Sequence Changes in a Minibinder Against a Bacterial ATPase

The target is an ATPase from Gammaproteobacteria; the sequence shown may be one domain of it.

Target sequence: MSDSSAVIRTERAAFEQQTDGWKVMLERELATVPAQVWTWLTDPDHLRQWLAPGEMDLSPGGRVRIEFEMSGEPIDSHIIELEPERHLTYSWSNGDAPRRPLRWDLAPTNSGTRLTLTIGLLPEDQIAISAAGWDAHLQMLEAAVAGVPLSFPVARFKESRSRFEEALSASP

Starting binder: QESKDEQQYEVVKKFFKLYRLIKKNKSSSSDSEEIKEIIEEILKMLKSFSDEEIKEILELLLAFMWFNPRFFKR

Backbone model:
């Protein structure tokens, strides 16, 4: 029992219950340097290959607009925290209220970059589904960085959702 | 040639197209006809799926709806 009662860990995800919802952390190792990974999170030409058409004003409080097809409305918010090539936080929402923080952290490794995505304020009944959706998009990111972009991997989504549901429902 | 998984995903995309249309164009009679047409298309597509496959479509839809600010309104 290496995890505490506040954190549920799997091979690919960590889930933490908080006062106003749940936080999910997803992690990938990417075989390129943080400067390059940064462009995949921020450059419109790269974003469209794995996530959606979008643009960002990379300055404190800068505007973030992402035309994510599957959200019903565009993501249209502002940068909350920014340190180029190290971390980026903005709200995954249309408008800044209610806030839905999406945080990216980049750390150099011997073989490339450890990329961590932190998704905040998830409602309890949407944790596994939402985490599986982002896990699938991270697979698309990994593929795009490798030069072989993928369509949304539905089979991966179904597998990840089931895995996460089992982890969340398990009790000692 | 399309797998059932890919066909399910296409239904989800159609639902979001419908949602965006309703949000954008709610007061015009031409909007009403376009909305009706998309609903009829979705219903036609759903006829080719089992109950379990439709449940999976709804689960995919929910995964993508978490981006909707309504889940956190207070």
């Amino acid at each position: 029992m290496s995890d505490s009662s506040a954190v549920i860990r799997t091979e690919r995800a960590a889930f933490e219950q908080q006062t106003d919802g749940w936080k999910v952390m997803l992690e990938r190792e990417l075989a390129t340097v943080p400067a390059q990974v940064w462009t995949w999170l921020t450059d419109p030409d790269h974003l469209r290959q794995w996530l959606a058409p979008g643009e960002m004003d990379l300055s404190p409080g800068g505007r973030v607009r992402i035309e994510f097809e599957m959200s019903g409305e565009p993501i249209d918010s502002h940068i909350i925290e920014l340190e180029p090539e190290r971390h980026l936080t903005y709200s995954w929402s249309n408008g800044d209220a209610p806030r839905r923080p999406l945080r990216w952290d980049l750390a150099p490794t011997n073989s490339g970059t450890r990329l961590t995505l932190t998704i905040g304020l998830l409602p309890e009944d949407q944790i596994a589904i939402s985490a599986a959706g982002w896990d699938a998009h991270l697979q698309m990111l990994e593929a795009a960085v490798a030069g072989v972009p993928l369509s949304f991997p539905v089979a991966r989504f179904k597998e990840s959702r089931s895995r996460f549901e089992e982890a969340l429902s398990a009790s000692p | 040639q399309e797998s059932k998984d890919e066909q399910q995903y296409e239904v989800v995309k159609k639902f979001f197209k419908l949602y965006r249309l309703i949000k954008k164009n709610k007061s015009s009679s031409s909007d009403s006809e376009e909305i009706k047409e998309i609903i009829e298309e979705i219903l036609k597509m759903l006829k080719s799926f089992s109950d379990e496959e439709i449940k999976e479509i709804l689960e995919l839809l929910l995964a993508f709806m978490w981006f909707n600010p309504r889940f956190f309104k207070r």

The structures and the effects on binding described here are all computed, and none has been tested by experiment.

1. The first variant carried three mutations: phenylalanine in place of Gln8, phenylalanine in place of Leu62 and proline in place of Phe64. In the parent, Gln8 on helix 1 lay at the edge of the target's Lys158. On helix 3, Leu62 packed against target Ile129, and Phe64 sat among target Phe68, Met70, His137 and Phe152. Computed binding went down, and the parent was kept. The model no longer placed the binder with confidence, so no new contacts can be read. Proline tends to break helices and may have contributed, but the three changes cannot be separated.

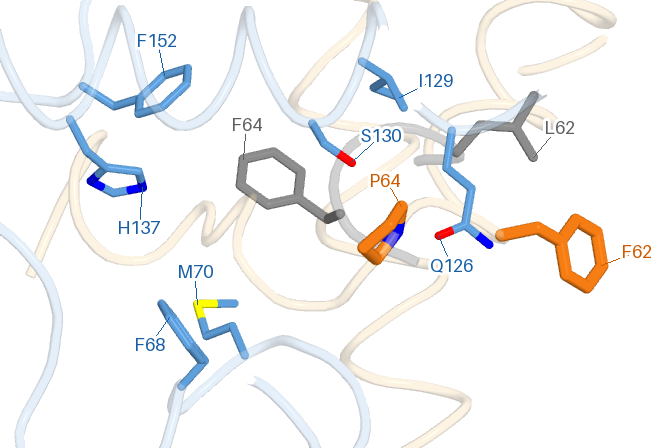
Close-up of phenylalanine in place of Leu62 and proline in place of Phe64, old side chains gray and new ones orange, with target Phe68, Met70, Gln126, Ile129, Ser130, His137 and Phe152 in blue. Dashes in these pictures mark polar contacts in a single prediction; the text follows the consensus of the predictions, so the two can differ.

2. Next came valine in place of Lys4, near the start of helix 1, where the lysine had no lasting contact with the target. Computed binding was unchanged, so the parent stayed. Val4 touched nothing either. Small contacts appeared elsewhere, including a hydrogen bond from the binder's Asp5 side chain to the backbone of target Ala155. A position facing away from the target probably has little influence on binding.

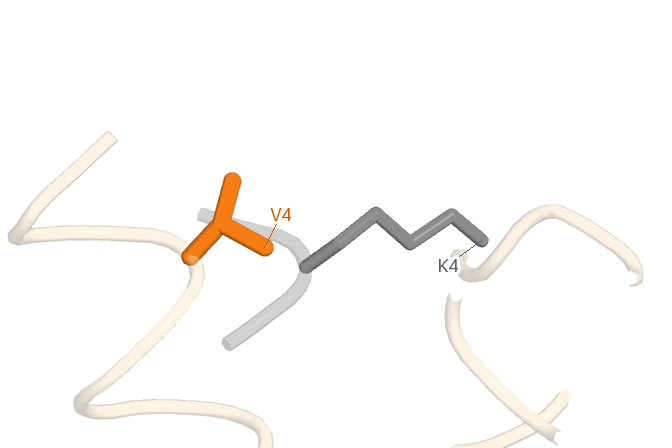
Close-up of valine in place of Lys4, with no target residue close enough to be drawn.

3. This variant had histidine in place of Tyr19, a helix 1 residue whose ring packed on target Gly72. Computed binding held level, and the parent was retained. His19 only grazed Gly72, while the binder's Pro69 and Arg70 picked up contacts with target Ile75, Ser93 and Glu73. Those gains may have offset the weaker contact at position 19.

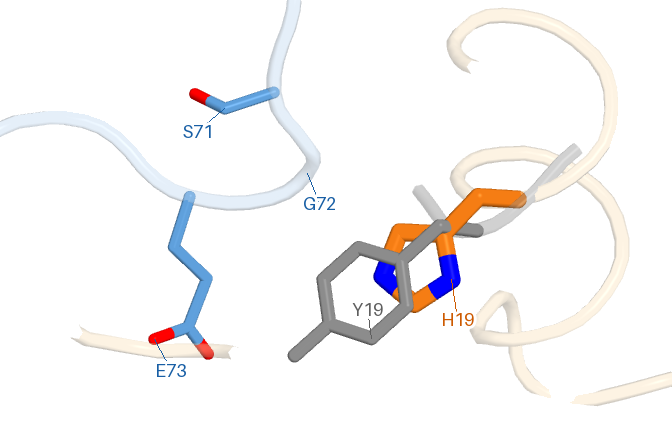
Close-up of histidine in place of Tyr19, with target Ser71, Gly72 and Glu73 drawn.

4. Three mutations were combined here: histidine in place of Gln8, histidine in place of Phe16 and glutamate in place of Lys73. Gln8 made only slight contact with target Lys158, Phe16 on helix 1 packed on target Met70 and Ser71, and Lys73, in the tail, had no steady partner. Computed binding fell, leaving the parent in place. The binder's position became uncertain, so its contacts are unknown. Histidine is smaller and more polar than phenylalanine, which may suit Met70 less well, but no single mutation can be blamed.

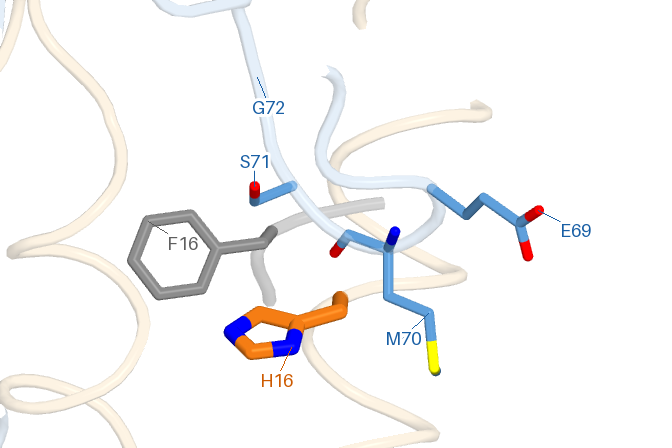
Close-up of histidine in place of Phe16, with target Glu69, Met70, Ser71 and Gly72 drawn.

5. Position 19 was changed again, this time with phenylalanine in place of Tyr19, which removes the hydroxyl from the ring that packed on target Gly72. There was no real change in computed binding, and the parent was kept. Phe19 had no steady contact, and the binder's Phe16 let go of target Ser71. The parent's hydroxyl had no recorded hydrogen bond, so its removal probably cost little.

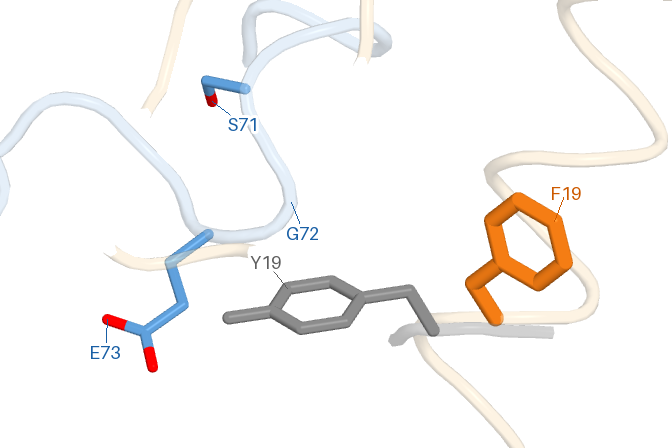
Close-up of phenylalanine in place of Tyr19, with target Ser71, Gly72 and Glu73 drawn.

6. The next variant joined glutamate in place of Leu62, asparagine in place of Pro69 and proline in place of Phe72. Leu62 packed on target Ile129; Pro69, just past helix 3, brushed target Arg100; Phe72, in the tail, had no steady contact. Computed binding stayed about where it was, and the parent with it. Glu62 lost the Ile129 contact, Asn69 still brushed Arg100, and Pro72 remained free. The leucine's contact was probably not decisive, though compensation among the three mutations cannot be excluded.

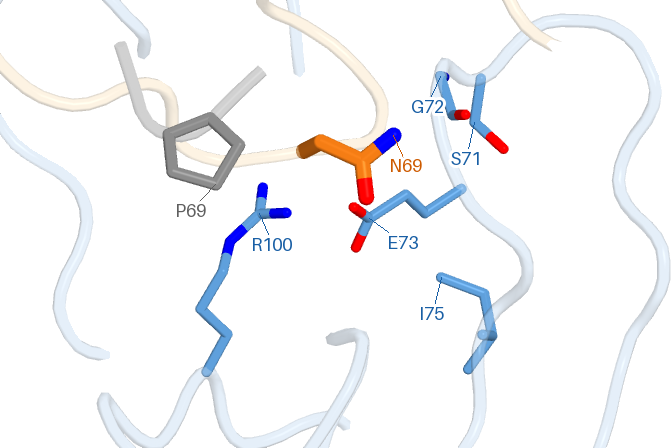
Close-up of asparagine in place of Pro69, the old binder laid onto the new pose, with target Ser71, Gly72, Glu73, Ile75 and Arg100 drawn.

7. Isoleucine in place of Leu62 tested that helix 3 position alone, exchanging one aliphatic side chain for another of equal size beside target Ile129. Computed binding did not move, and the parent was carried on. Ile62 made no steady contact, which again suggests that the packing on Ile129 added little in this parent.

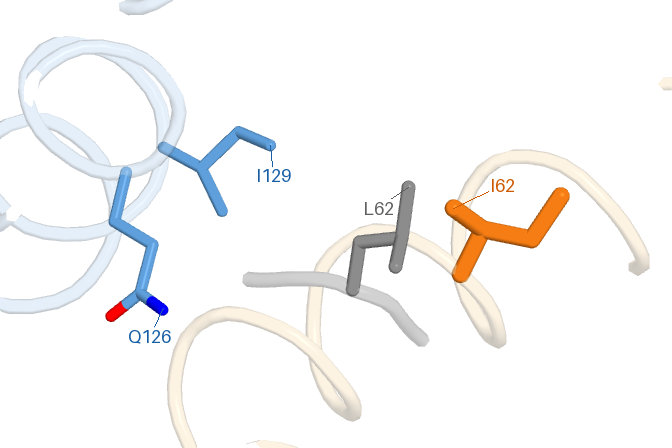
Close-up of isoleucine in place of Leu62, with target Gln126 and Ile129 drawn.

8. This variant placed leucine at Arg20, glycine at Leu60 and arginine at Phe64. The Arg20 side chain hydrogen-bonded to the backbone of target Glu69, Leu60 packed on target Phe157, and Phe64 filled the space among target Phe68, Met70, His137 and Phe152. Computed binding dropped, and the parent was not replaced. No reliable placement of the binder emerged. Together the mutations removed a polar contact and two hydrophobic side chains, a plausible cause, but their shares are unknown.

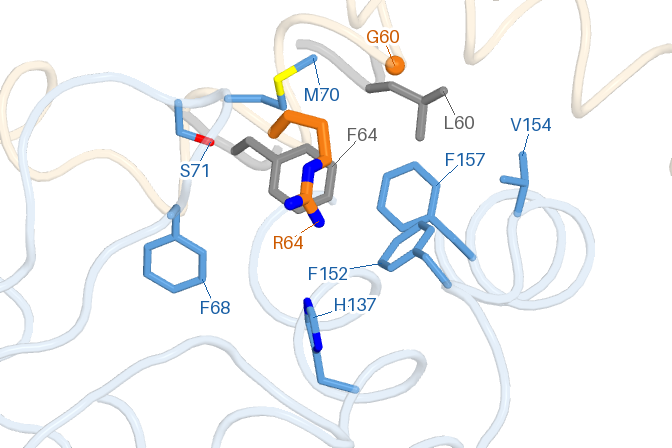
Close-up of glycine in place of Leu60 and arginine in place of Phe64, with target Phe68, Met70, Ser71, His137, Phe152, Val154 and Phe157 drawn.

9. With tyrosine in place of Phe16, a hydroxyl was added to the helix 1 ring that packed on target Met70 and Ser71. The prediction showed no meaningful shift in binding, so the parent remained. Tyr16 kept Met70 but lost Ser71, while the binder's Leu60 and Arg70 gained contacts with target Lys158 and Glu73. Keeping a large aromatic ring against Met70 is probably what mattered.

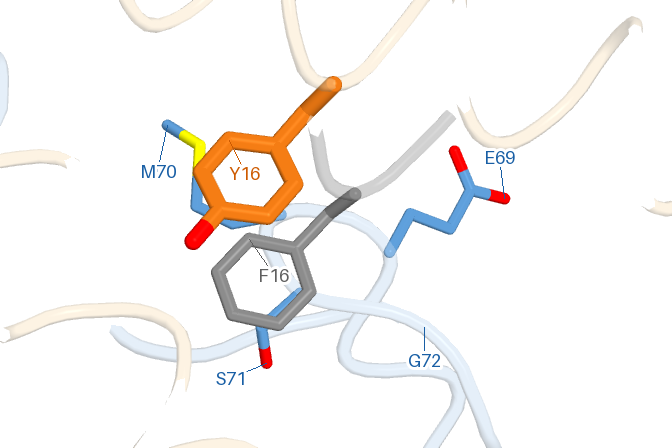
Close-up of tyrosine in place of Phe16, with target Glu69, Met70, Ser71 and Gly72 drawn.

10. Near the end of helix 3, valine took the place of Phe67. The phenylalanine packed on target Phe68, Trp92 and Trp134, and its backbone hydrogen-bonded to target Arg100. Computed binding went up, and this variant became the new parent. Val67 itself only skimmed Trp92, so its own contacts do not explain the gain. Elsewhere, the binder's Tyr19 formed a hydrogen bond with target Glu73, which may have helped.

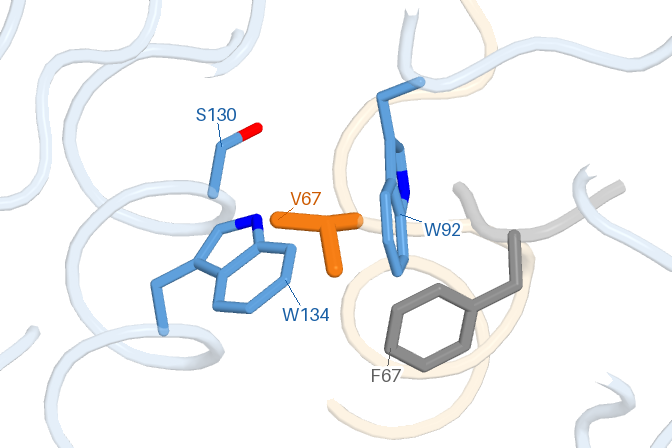
Close-up of valine in place of Phe67, the old binder laid onto the new pose, with target Trp92, Ser130 and Trp134 drawn.

11. On the valine-containing parent, leucine was put in place of Phe71, a tail residue with no steady target contact. Computed binding was level with the parent, which was kept. Leu71 found no partner either, so the exchange of one unengaged hydrophobic side chain for another probably had little to act on.

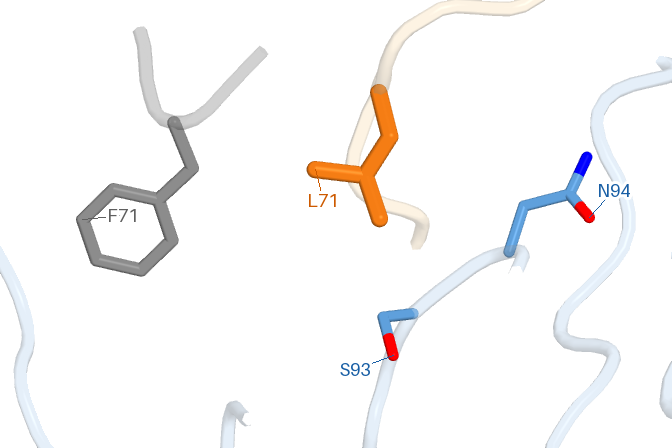
Close-up of leucine in place of Phe71, the old binder laid onto the new pose, with target Ser93 and Asn94 drawn.

12. Leucine then replaced Trp66 on helix 3, next to Val67. The tryptophan's recorded contact was a hydrogen bond from its backbone to target Arg100; its large ring had no listed packing. Computed binding rose sharply, and the variant became the parent. Leu66 packed on target Gln126 and Ser130, the binder's Asn68 side chain hydrogen-bonded to the backbone of target Glu73, and Phe71 packed on Glu73. The smaller aliphatic side chain probably fits this surface better.

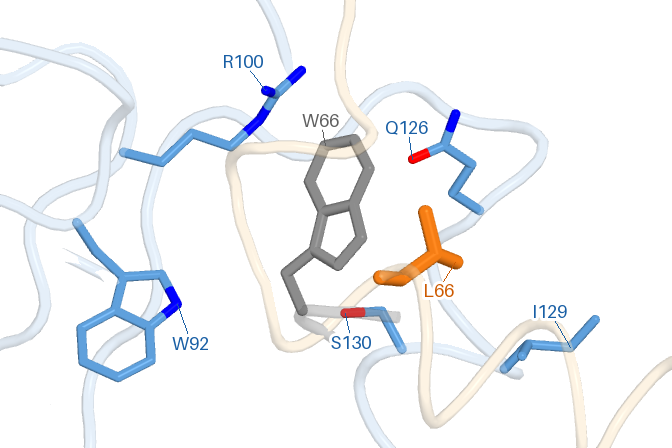
Close-up of leucine in place of Trp66, with target Trp92, Arg100, Gln126, Ile129 and Ser130 drawn.

13. Tryptophan in place of Val12 put a much larger side chain on helix 1, where the valine lightly touched target Met70. Computed binding fell sharply, and the parent was unchanged. The binder could no longer be placed with confidence. Crowding by the bulky ring is the likeliest reason, though no contacts are available to confirm it.

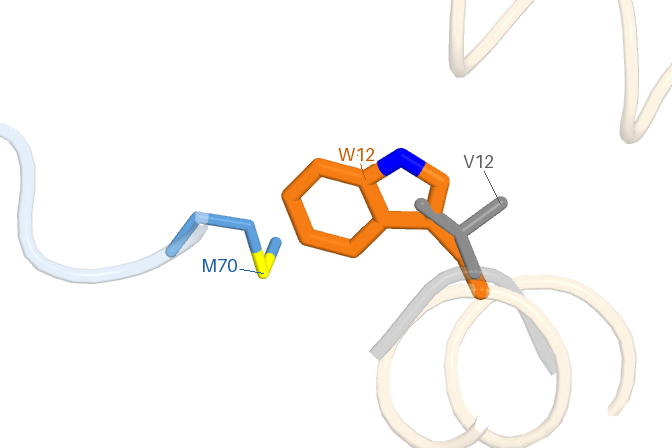
Close-up of tryptophan in place of Val12, the variant laid onto the earlier design's pose, with target Met70 drawn.

14. Three neighbors changed together: glutamine in place of Asn68, asparagine in place of Pro69 and valine in place of Arg70. Asn68 packed on target Phe68 and Ile75 and bonded to the backbone of Glu73; Pro69 packed on target Ile75, Trp92 and Ser93; Arg70 formed a salt bridge with target Glu73. Computed binding went up, making this the new parent. Gln68 packed on target Phe68 and Ser71 and hydrogen-bonded to Ser71, including its backbone. Asn69 kept Ile75, Val70 made only marginal contact, and the binder's Lys73 took up a salt bridge with Glu73. The new polar contacts may account for the gain, but credit cannot be divided.

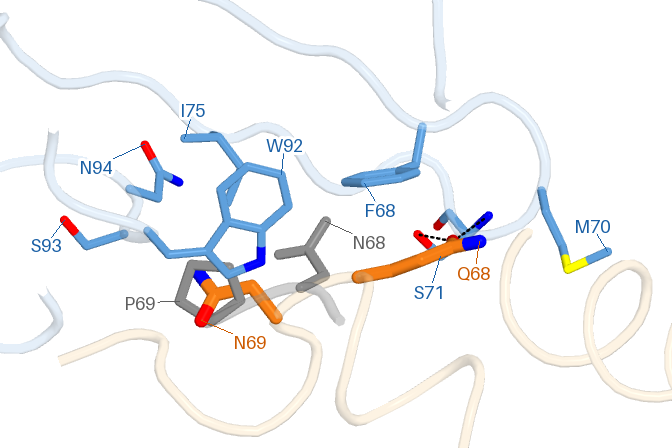
Close-up of glutamine in place of Asn68 and asparagine in place of Pro69, with target Phe68, Met70, Ser71, Ile75, Trp92, Ser93 and Asn94 drawn.

15. Histidine in place of Phe64 was tried on this parent, in which the phenylalanine packed on target Met70 and Phe152. Computed binding was essentially the same, and the parent stayed. His64 kept both contacts; the binder's Arg20 gained packing on Met70, while Lys73 lost its salt bridge with Glu73. A shared aromatic character may explain why histidine was tolerated.

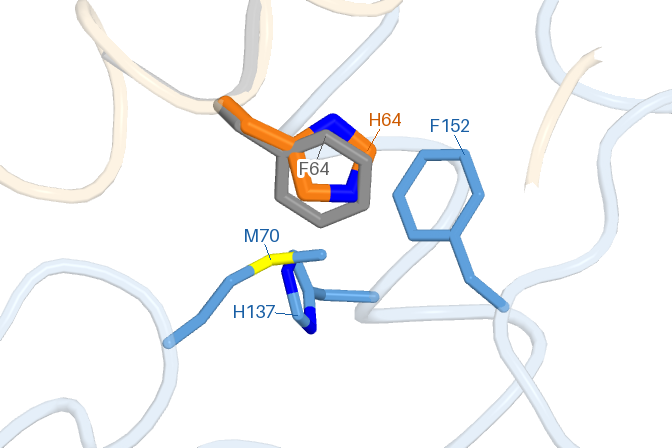
Close-up of histidine in place of Phe64, with target Met70, His137 and Phe152 drawn.

16. Glutamine in place of Glu59 removed a negative charge from helix 3, where the glutamate packed on target Ile129 and Arg161 and formed a salt bridge with Arg161. Computed binding showed no clear difference, so the parent was retained. Gln59 preserved the packing and hydrogen-bonded to Arg161, which probably made up for the lost charge.

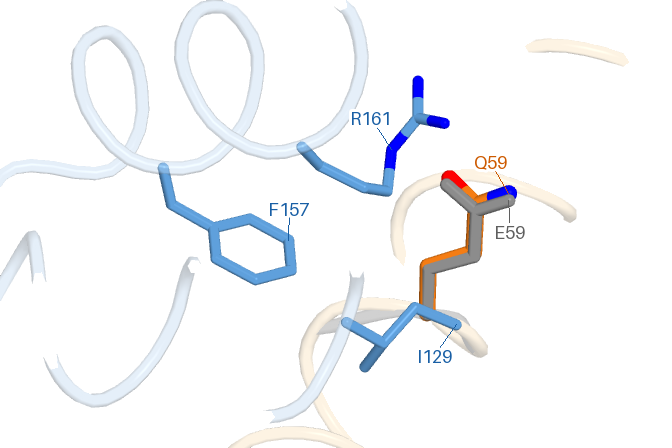
Close-up of glutamine in place of Glu59, with target Ile129, Phe157 and Arg161 drawn.

17. The last variant combined threonine in place of Ile57, leucine in place of Glu59 and histidine in place of Phe64. Ile57 had no steady contact; Glu59 packed on target Ile129 and Arg161 with a salt bridge to the latter; Phe64 packed on target Met70 and Phe152. Computed binding was again flat, and the parent was not replaced. Leu59 and His64 kept the packing of the residues they replaced, which may be why the lost salt bridge had no visible cost.

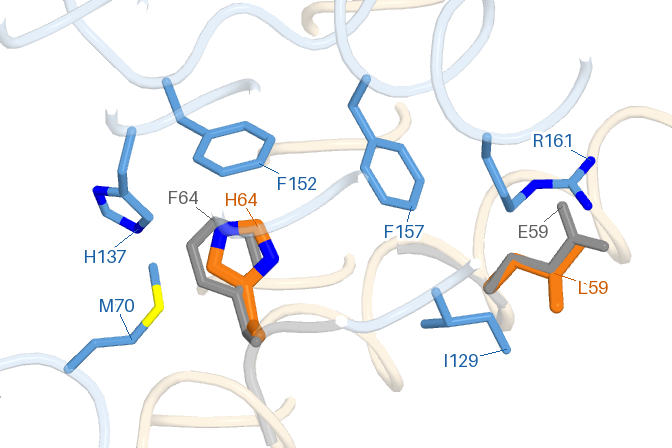
Close-up of leucine in place of Glu59 and histidine in place of Phe64, with target Met70, Ile129, His137, Phe152, Phe157 and Arg161 drawn.

The best design overall was therefore the parent established by variant 14, carrying Leu66, Val67, Gln68, Asn69 and Val70. Its computed binding was far above that of the starting binder.

Final binder: QESKDEQQYEVVKKFFKLYRLIKKNKSSSSDSEEIKEIIEEILKMLKSFSDEEIKEILELLLAFMLVQNVFFKR

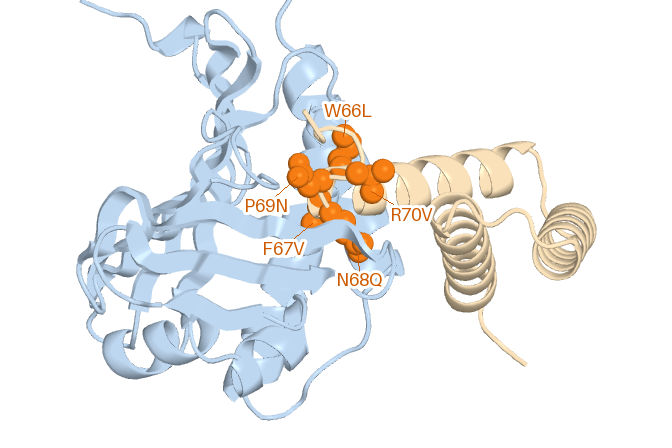
The whole final complex, target pale blue and binder pale orange, with the side chains that differ from the start shown as orange spheres.

What this target wants from a binder, as far as the predictions go, is a hydrophobic center with charged contacts around it. Tyr9, Phe16, Leu60 and Phe64 of the binder supply the center, against target Met70, Phe152, Val154 and Phe157. Position 16 tolerated tyrosine and position 64 tolerated histidine, so an aromatic ring is favored at both; histidine at 16, and proline or arginine at 64, appeared only in combinations that lowered computed binding. Position 12 should stay small, since tryptophan there was sharply unfavorable.

The end of helix 3 gave the clearest gains. Leucine is favored over tryptophan at 66 and valine over phenylalanine at 67. Glutamine at 68, asparagine at 69 and valine at 70 are favored as a group, with their separate effects unresolved.

Around the center, acidic Asp5 and Glu56 pair with target Lys158, and basic Lys23 pairs with target Glu73. These were never mutated, so their importance is inferred from contacts alone. The salt bridge from position 59 to target Arg161 looks dispensable if the packing remains. Positions 19 and 62 accepted several substitutions in the starting background, and changes at residues without target contacts, such as 4 and 71, did little. The predictions favor keeping the center hydrophobic, matching charges at its edge and avoiding excess bulk at 12, 66 and 67.